# Fitting a minibinder to a Tdi1 domain

How can a small protein satisfy both the exposed backbone of a β-strand and the mixed greasy and polar surface beside it? The first calls for aligned hydrogen bonds, the second for side chains of suitable shape and chemistry. Our target, a bacterial T6SS immunity protein Tdi1 C-terminal domain-containing protein, poses both problems. All structures and binding changes here are computational predictions, not observations.

Target sequence: MPARDYLIDHSGFDWTDLLSGWAWLLPVEVTVWLMNRFGDLFLTSPGGTVHLLDVGAGSLTRLAEDRNDFFRKLDEEGNADDWLMIPLVDRLTAAGIRLQSGQCYSFVVPPVLGGDYTAENTVVLPIKEHYEAYGSYHCSLRGMPDGTQVSIEVKNPPPS

Starting binder: NYVYIIILTILFPDGSSIKGEAKASKSKSGNKVKYKLKVKIKLRKSDGGVVIGEEEFEFTFDKSEYNYEEQAVKSMITYALFAALKVLLEQ

Computed backbone of the complex, before any changes:
Amino acid sequence: MPARDYLIDHSGFDWTDLLSGWAWLLPVEVTVWLMNRFGDLFLTSPGGTVHLLDVGAGSLTRLAEDRNDFFRKLDEEGNADDWLMIPLVDRLTAAGIRLQSGQCYSFVVPPVLGGDYTAENTVVLPIKEHYEAYGSYHCSLRGMPDGTQVSIEVKNPPPS
Amino acid sequence: NYVYIIILTILFPDGSSIKGEAKASKSKSGNKVKYKLKVKIKLRKSDGGVVIGEEEFEFTFDKSEYNYEEQAVKSMITYALFAALKVLLEQ
């Protein structure tokens, strides 16, 4: 099962625009290398180190010394499952929830607000909205302690 | 007529809160289903101040998409949270 089945082709994307809300976290100069189906990004620094932008969590984690080291690590300890979100993407595919051009998977209730990494909590969004929303969520909520609670009720009123 | 109403509540650790109400209407054109979502947000700040926000969203599904109505409801919830985010960010 090729890794590219768990990636989005980001050729032609305007990353300066898409990541404008992420300046508070991202280094001044990075290159977007790979994009998973949840819009998480594998970024390379000018020095060649590989980092993961976890959009839902609002975190930037160094994964590897360079791209070759990344591929070695990808074959280890379940990293492919974690970094490419393989079990969740497989569940979404099995449920018939698929991406069209310009879309990525995102979350109904954001993980920063306590949402789970489950197919039930997954929605398909335009890629622009995904990055803008999460950049804003993390910017707005940074420094806020755990304990934010979200309650959602859906009503289907009878026909009138 | 509204086909869905979403009630959103967010309670923050500092005692502030958001109450949101999103109402969805539905229209059809050929094989497309269009939803219009009207969202009203009330932020009650920890100091007692109140801020009101309103947003509208539109999104469309093809009727052939698997579980399109379930996905539409998920989108309604997500956009209601976007509206809440906008009110919060403006503070």

The binder pairs its first strand with target residues Gln149 to Lys155 and lays a helix alongside. It has 91 residues, and any higher residue number belongs to the target. Each mutant is built from and compared with the current lead, initially the starting design. When replacements come together, their individual roles can only be inferred.

## Mutant 1: p.Ile5Asn, p.Ile6Val, p.Ile77Tyr

This mutant is predicted to bind far worse. Strand residue Asn5 keeps the backbone hydrogen bond to target Lys155 but loses Pro157. The shorter Val6 only grazes Val154, and helix residue Tyr77 leaves that valine while retaining Val108 and Ile152. Thinner nonpolar cover around Val154 is a plausible cost.

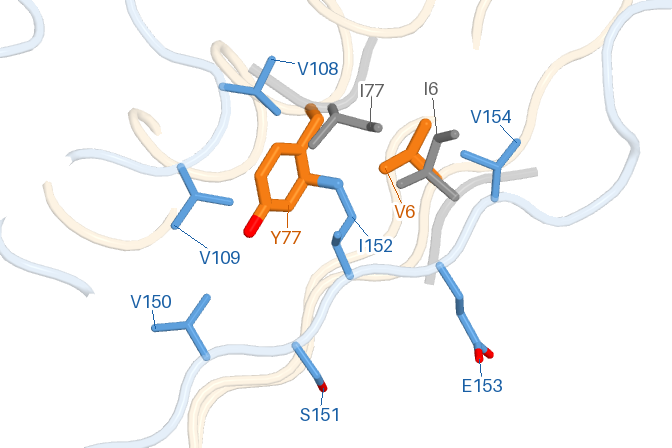
Binder p.Ile77Tyr and p.Ile6Val near Val108, Ile152 and Val154, with old side chains gray, new ones orange and target residues blue. These views use one predicted model apiece and draw its polar contacts as dashes; only those that persist from model to model count as bonds in the text.

## Mutant 2: p.Val3Ile, p.Leu11Lys

Predicted binding is sharply reduced. Both replacements lie in the strand, where position 3 still only brushes the target and Lys11 preserves the backbone bond to Gln149. The binder shifts, however, and its Val73 loses target Val154. The local contacts do not explain why.

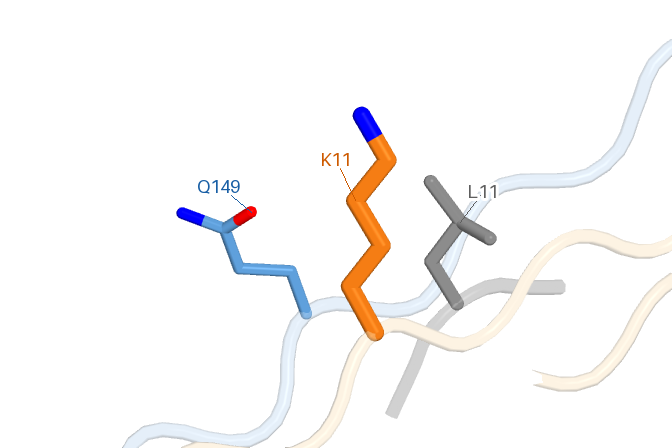
Binder p.Leu11Lys beside target Gln149.

## Mutant 3: p.Pro13Thr, p.Leu81Val

The pair comes out behind in the prediction. Just past the binder's strand, Pro13 rests against target Met144, Pro145, Gly147 and Thr148, whereas threonine keeps only Pro145 and Gly147. In the helix, Val81 trades Val109 for Pro110. Proline's rigid, nonpolar ring may fit the target loop more closely.

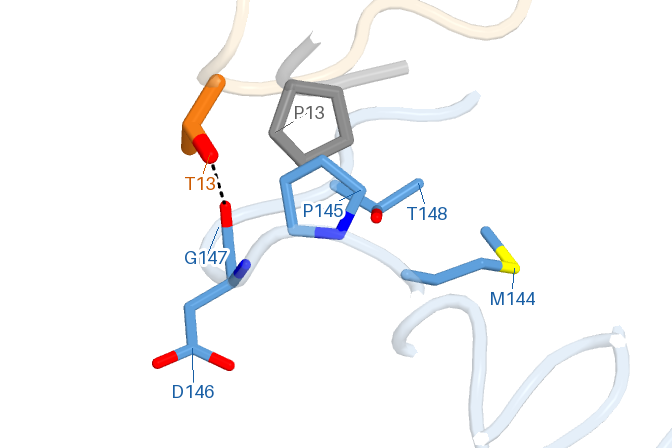
Binder p.Pro13Thr at the target loop from Met144 to Thr148.

## Mutant 4: p.Tyr66Trp, p.Leu81Phe

The modelled interaction gets much weaker. Loop position 66 moves from target Ala95 and Gly96 to Pro126 and Glu129, while Phe81 loses Val109 and finds no stable partner. The binder repositions, and its Lys74 loses hydrogen bonds to the backbone of Ala119 and Thr122. The added bulk may be hard to accommodate in this combination.

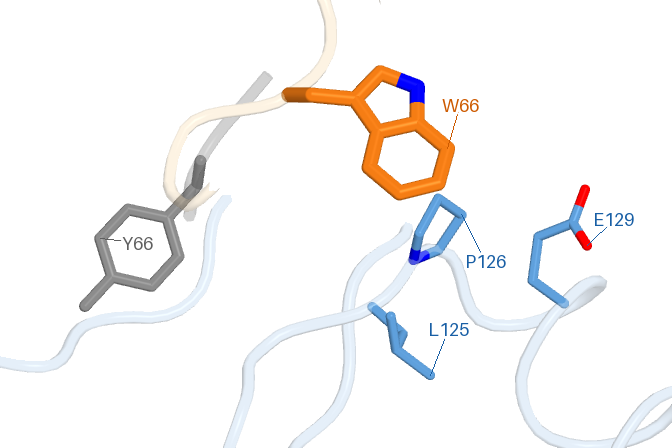
Binder p.Tyr66Trp near target Pro126 and Glu129, with the old binder overlaid on the new pose.

## Mutant 5: p.Thr9Leu, p.Tyr79Val

These replacements are predicted to be very harmful. Leu9 maintains strand pairing with target Ser151. On the helix, Tyr79 both touches and hydrogen-bonds to Glu129, but valine has no hydroxyl and instead meets Ala133 and Tyr137 as the binder shifts. Losing a polar anchor could account for this.

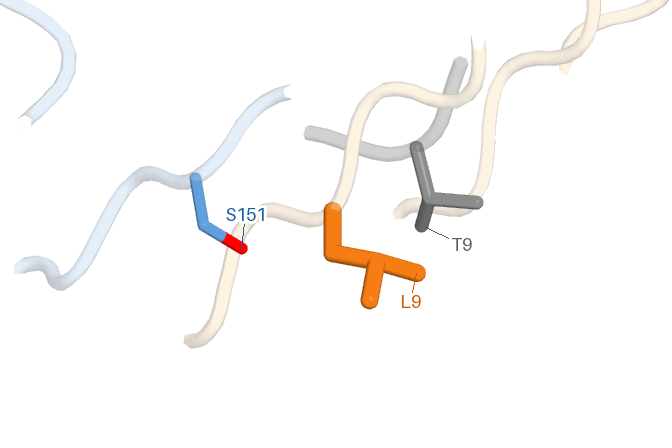
Binder p.Thr9Leu beside target Ser151.

## Mutant 6: p.Phe82Tyr, p.Leu89Glu

Predicted binding is improved, and this mutant becomes the current lead. Both positions face a target helix. Tyr82 keeps Ala133 and Tyr137 while exchanging Glu129 for Ser136. Where Leu89 hardly reaches the surface, glutamate hydrogen-bonds to Ser136 and also lies against Cys139 and Ser140. Polar groups seem suited to this serine-bearing patch, though neither replacement is tested alone.

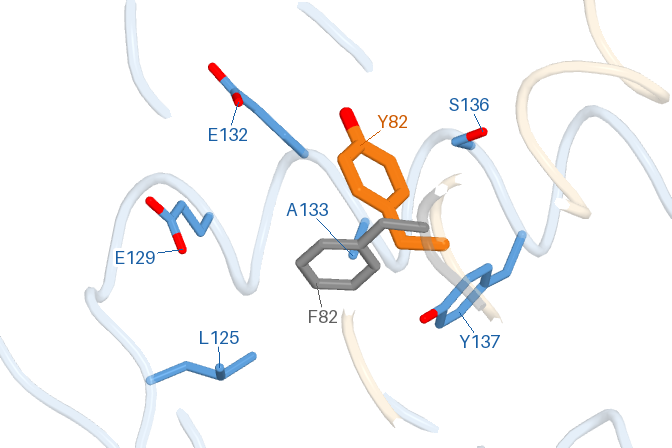
Binder p.Phe82Tyr near target Ala133, Ser136 and Tyr137.

## Mutant 7: p.Tyr4Phe, p.Leu11Phe

This mutant falls far behind in the prediction. Phe4 leaves target Asn156 for Val154, Pro157 and Pro158, and Phe11 adds Ser151 while still pairing with Gln149. Meanwhile, binder Ile5, Ile6 and Ile10 lose their packing on Pro157, Val154 and Val150, respectively. The rings may gain contacts at the expense of the rest of the strand.

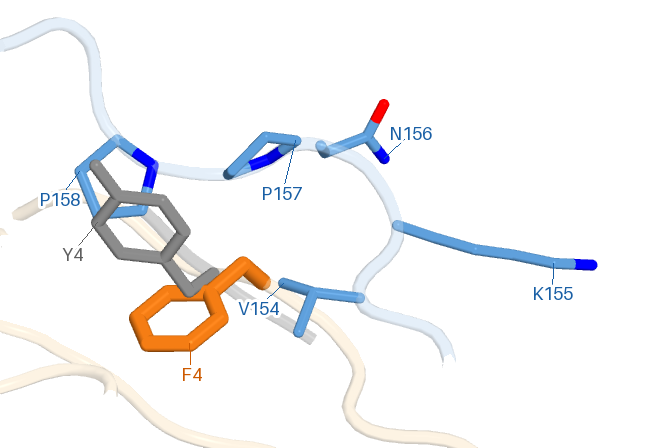
Binder p.Tyr4Phe near target Val154, Asn156, Pro157 and Pro158.

## Mutant 8: p.Thr9His, p.Lys74Leu

The mutant is predicted to bind much worse. His9 retains the backbone bond to target Ser151. In the current lead, helix residue Lys74 lays its hydrocarbon stem on Val108 and Val123 and hydrogen-bonds to the backbone of Ala119, Glu120 and Thr122. Leucine touches only Leu125, and its lack of an amino tip is a likely liability.

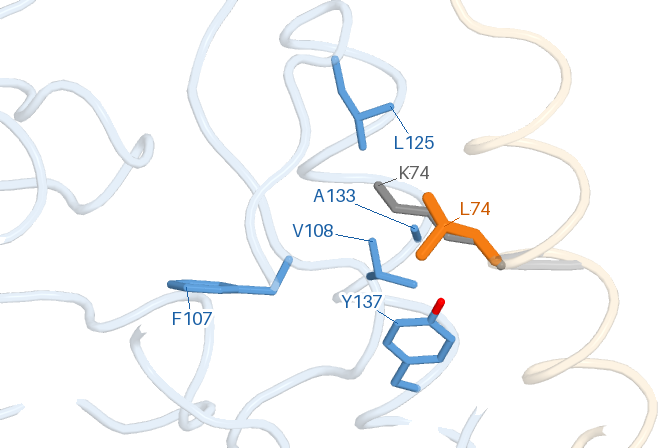
Binder p.Lys74Leu near target Val108 and Leu125, with the old binder overlaid on the new pose.

## Mutant 9: p.Tyr79Ile, p.Leu81Ala, p.Glu89Asn

Predicted binding drops steeply. Along the binder's helix, Ile79 loses the hydrogen bond to target Glu129, Ala81 falls short of Val109, and Asn89 no longer bonds to Ser136. Each side chain has less reach than its predecessor, and any of these losses could contribute.

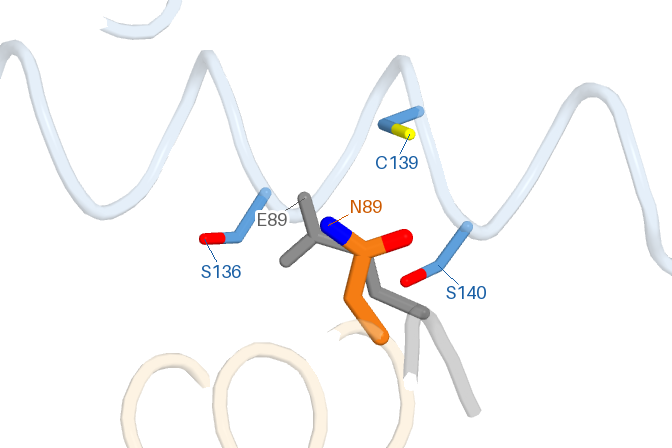
Binder p.Glu89Asn near target Ser136, Cys139 and Ser140.

## Mutant 10: p.Lys74His, p.Leu88Val

The modelled interaction gets weaker. Like leucine, His74 settles on target Leu125 without lysine's bonds to the backbone. Val88, near the helix end, loses Ser140, and the binder shifts. Histidine can donate hydrogen bonds but probably lacks the length and flexibility needed here.

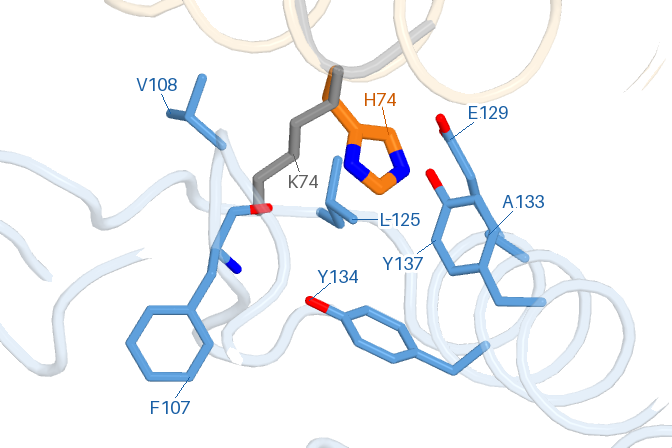
Binder p.Lys74His near target Val108 and Leu125, with the old binder overlaid on the new pose.

## Mutant 11: p.Tyr4Ala, p.Ile10Leu

Predicted binding is essentially unchanged, so the current lead stays. In the strand, Ala4 largely gives up target Asn156 and Leu10 only skims Val150, while binder Phe12 gains Leu141. Either the lost contacts matter little or the new one compensates.

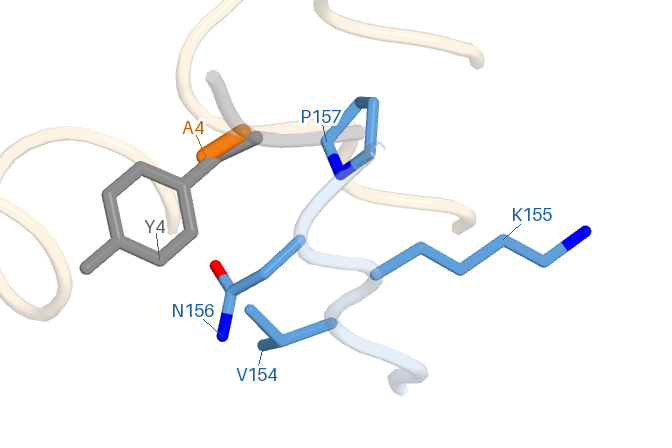
Binder p.Tyr4Ala near target Lys155, Asn156 and Pro157.

## Mutant 12: p.Ile6His, p.Val73Met

This pair is predicted to be harmful. Strand position 6 and helix position 73 both still touch target Val154, but binder Ile77 no longer does. A polar ring and a longer methionine may fit this nonpolar cluster less neatly than the branched originals.

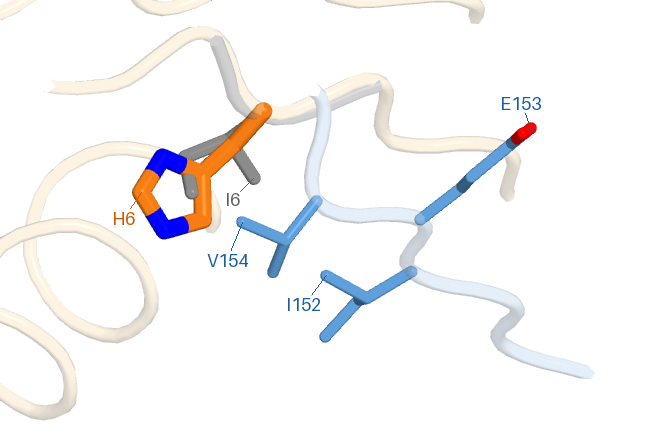
Binder p.Ile6His near target Ile152, Glu153 and Val154.

## Mutant 13: p.Ile10Leu, p.Tyr66Val, p.Leu81Phe

This mutant comes out ahead in the prediction and becomes the current lead. Leu10 keeps target Val150, and loop position 66 has no lasting contact before or after. Where Leu81 meets only Val109, phenylalanine fills a hydrophobic pocket of Val108, Val109, Pro110, Leu113, Val150 and Ile152. That burial is the likeliest source of the gain. Yet the same replacement finds no partner in mutant 4, so its fit apparently depends on the rest of the binder.

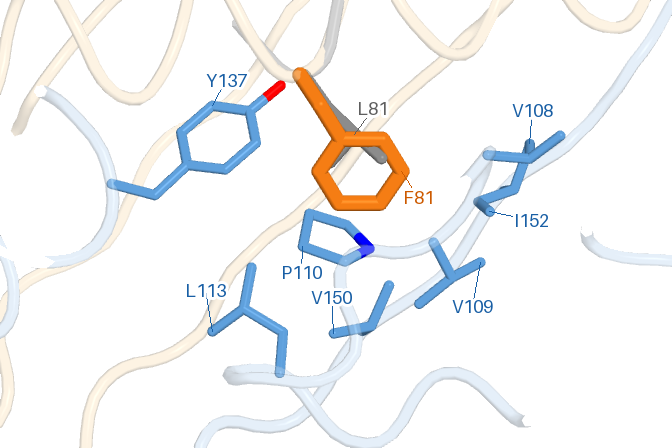
Binder p.Leu81Phe among target Val108, Val109, Pro110, Leu113, Val150 and Ile152.

## Mutant 14: p.Tyr79Gln, p.Lys86Arg

Predicted binding is greatly reduced. On the helix, Gln79 fails to hold target Glu129, and Arg86 loses lysine's faint contact with Ser136. The binder moves, pulling its Phe12 and Pro13 off Met144. Polarity alone seems insufficient at position 79, where tyrosine also supplies reach and a flat packing surface.

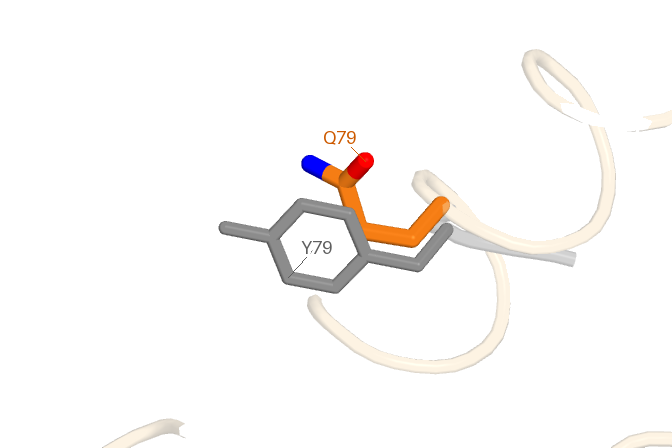
Binder p.Tyr79Gln, with the old binder overlaid on the new pose and no target residue close enough to draw.

## Mutant 15: p.Phe81Ser, p.Tyr82Leu, p.Lys86Ile

These helix replacements are predicted to be severely harmful. Ser81 abandons the hydrophobic pocket, only grazing target Val108. Leu82 keeps Ala133 but loses Tyr137, and Ile86 drops the marginal contact with Ser136. Removing both rings probably leaves too little nonpolar surface buried.

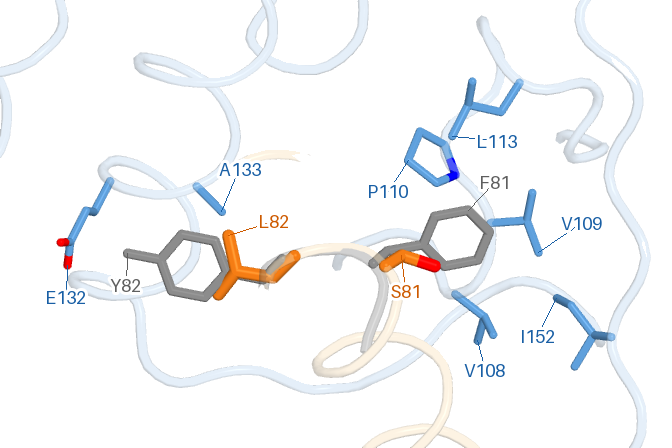
Binder p.Phe81Ser and p.Tyr82Leu near target Val108, Val109, Pro110 and Ala133.

## Mutant 16: p.Leu10Met, p.Asn67Met, p.Thr78Ile

The modelled interaction gets far weaker. Strand residue Met10 trades target Val150 for Leu113, while loop position 67 remains peripheral. In the helix, Ile78 adds Val108 to threonine's contacts with Val123 and Leu125. However, binder Phe81 loses Val108 and Lys74 loses its bond to Ala119, suggesting that the extra bulk displaces useful neighbors.

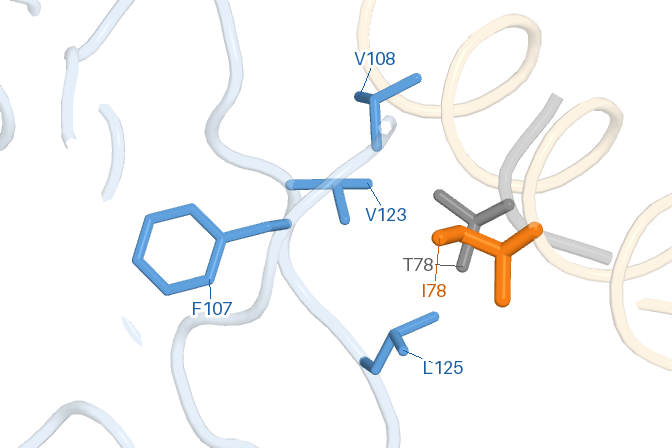
Binder p.Thr78Ile near target Val108, Val123 and Leu125.

## What this target asks of a binder

Mutant 13 is the best design overall, with a confidently modelled interface and better predicted binding than the start. It carries p.Phe82Tyr and p.Leu89Glu from mutant 6, plus p.Ile10Leu, p.Tyr66Val and p.Leu81Phe.

Final binder: NYVYIIILTLLFPDGSSIKGEAKASKSKSGNKVKYKLKVKIKLRKSDGGVVIGEEEFEFTFDKSEVNYEEQAVKSMITYAFYAALKVLEEQ

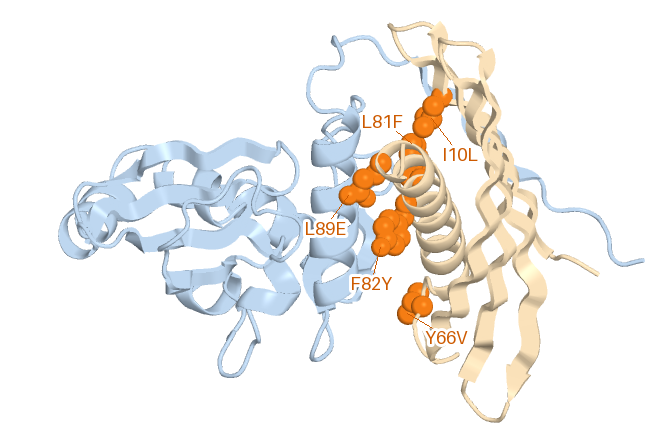
The final complex, with the target pale blue, the binder pale orange and side chains that differ from the start as orange spheres.

The predictions favor a strand whose positions 5, 7, 9 and 11 pair with the target backbone, followed by Pro13 against the Met144 loop. That pairing is not sufficient, since it survives in several mutants predicted to bind much worse. Branched nonpolar side chains at binder positions 6, 10, 73 and 77 suit the face formed by target Val150, Ile152 and Val154.

On the helix, the predictions favor phenylalanine at 81, seated in the hydrophobic pocket, and an aromatic ring at 82 against target Ala133 and Tyr137. They also favor long side chains with polar tips: Lys74 for the backbone of Ala119, Glu120 and Thr122, Tyr79 for Glu129, and Glu89 for Ser136.

Although these preferences all come from combined replacements, the predictions argue against shortening those polar anchors, shrinking position 81, or adding bulk that pushes neighboring residues off the target.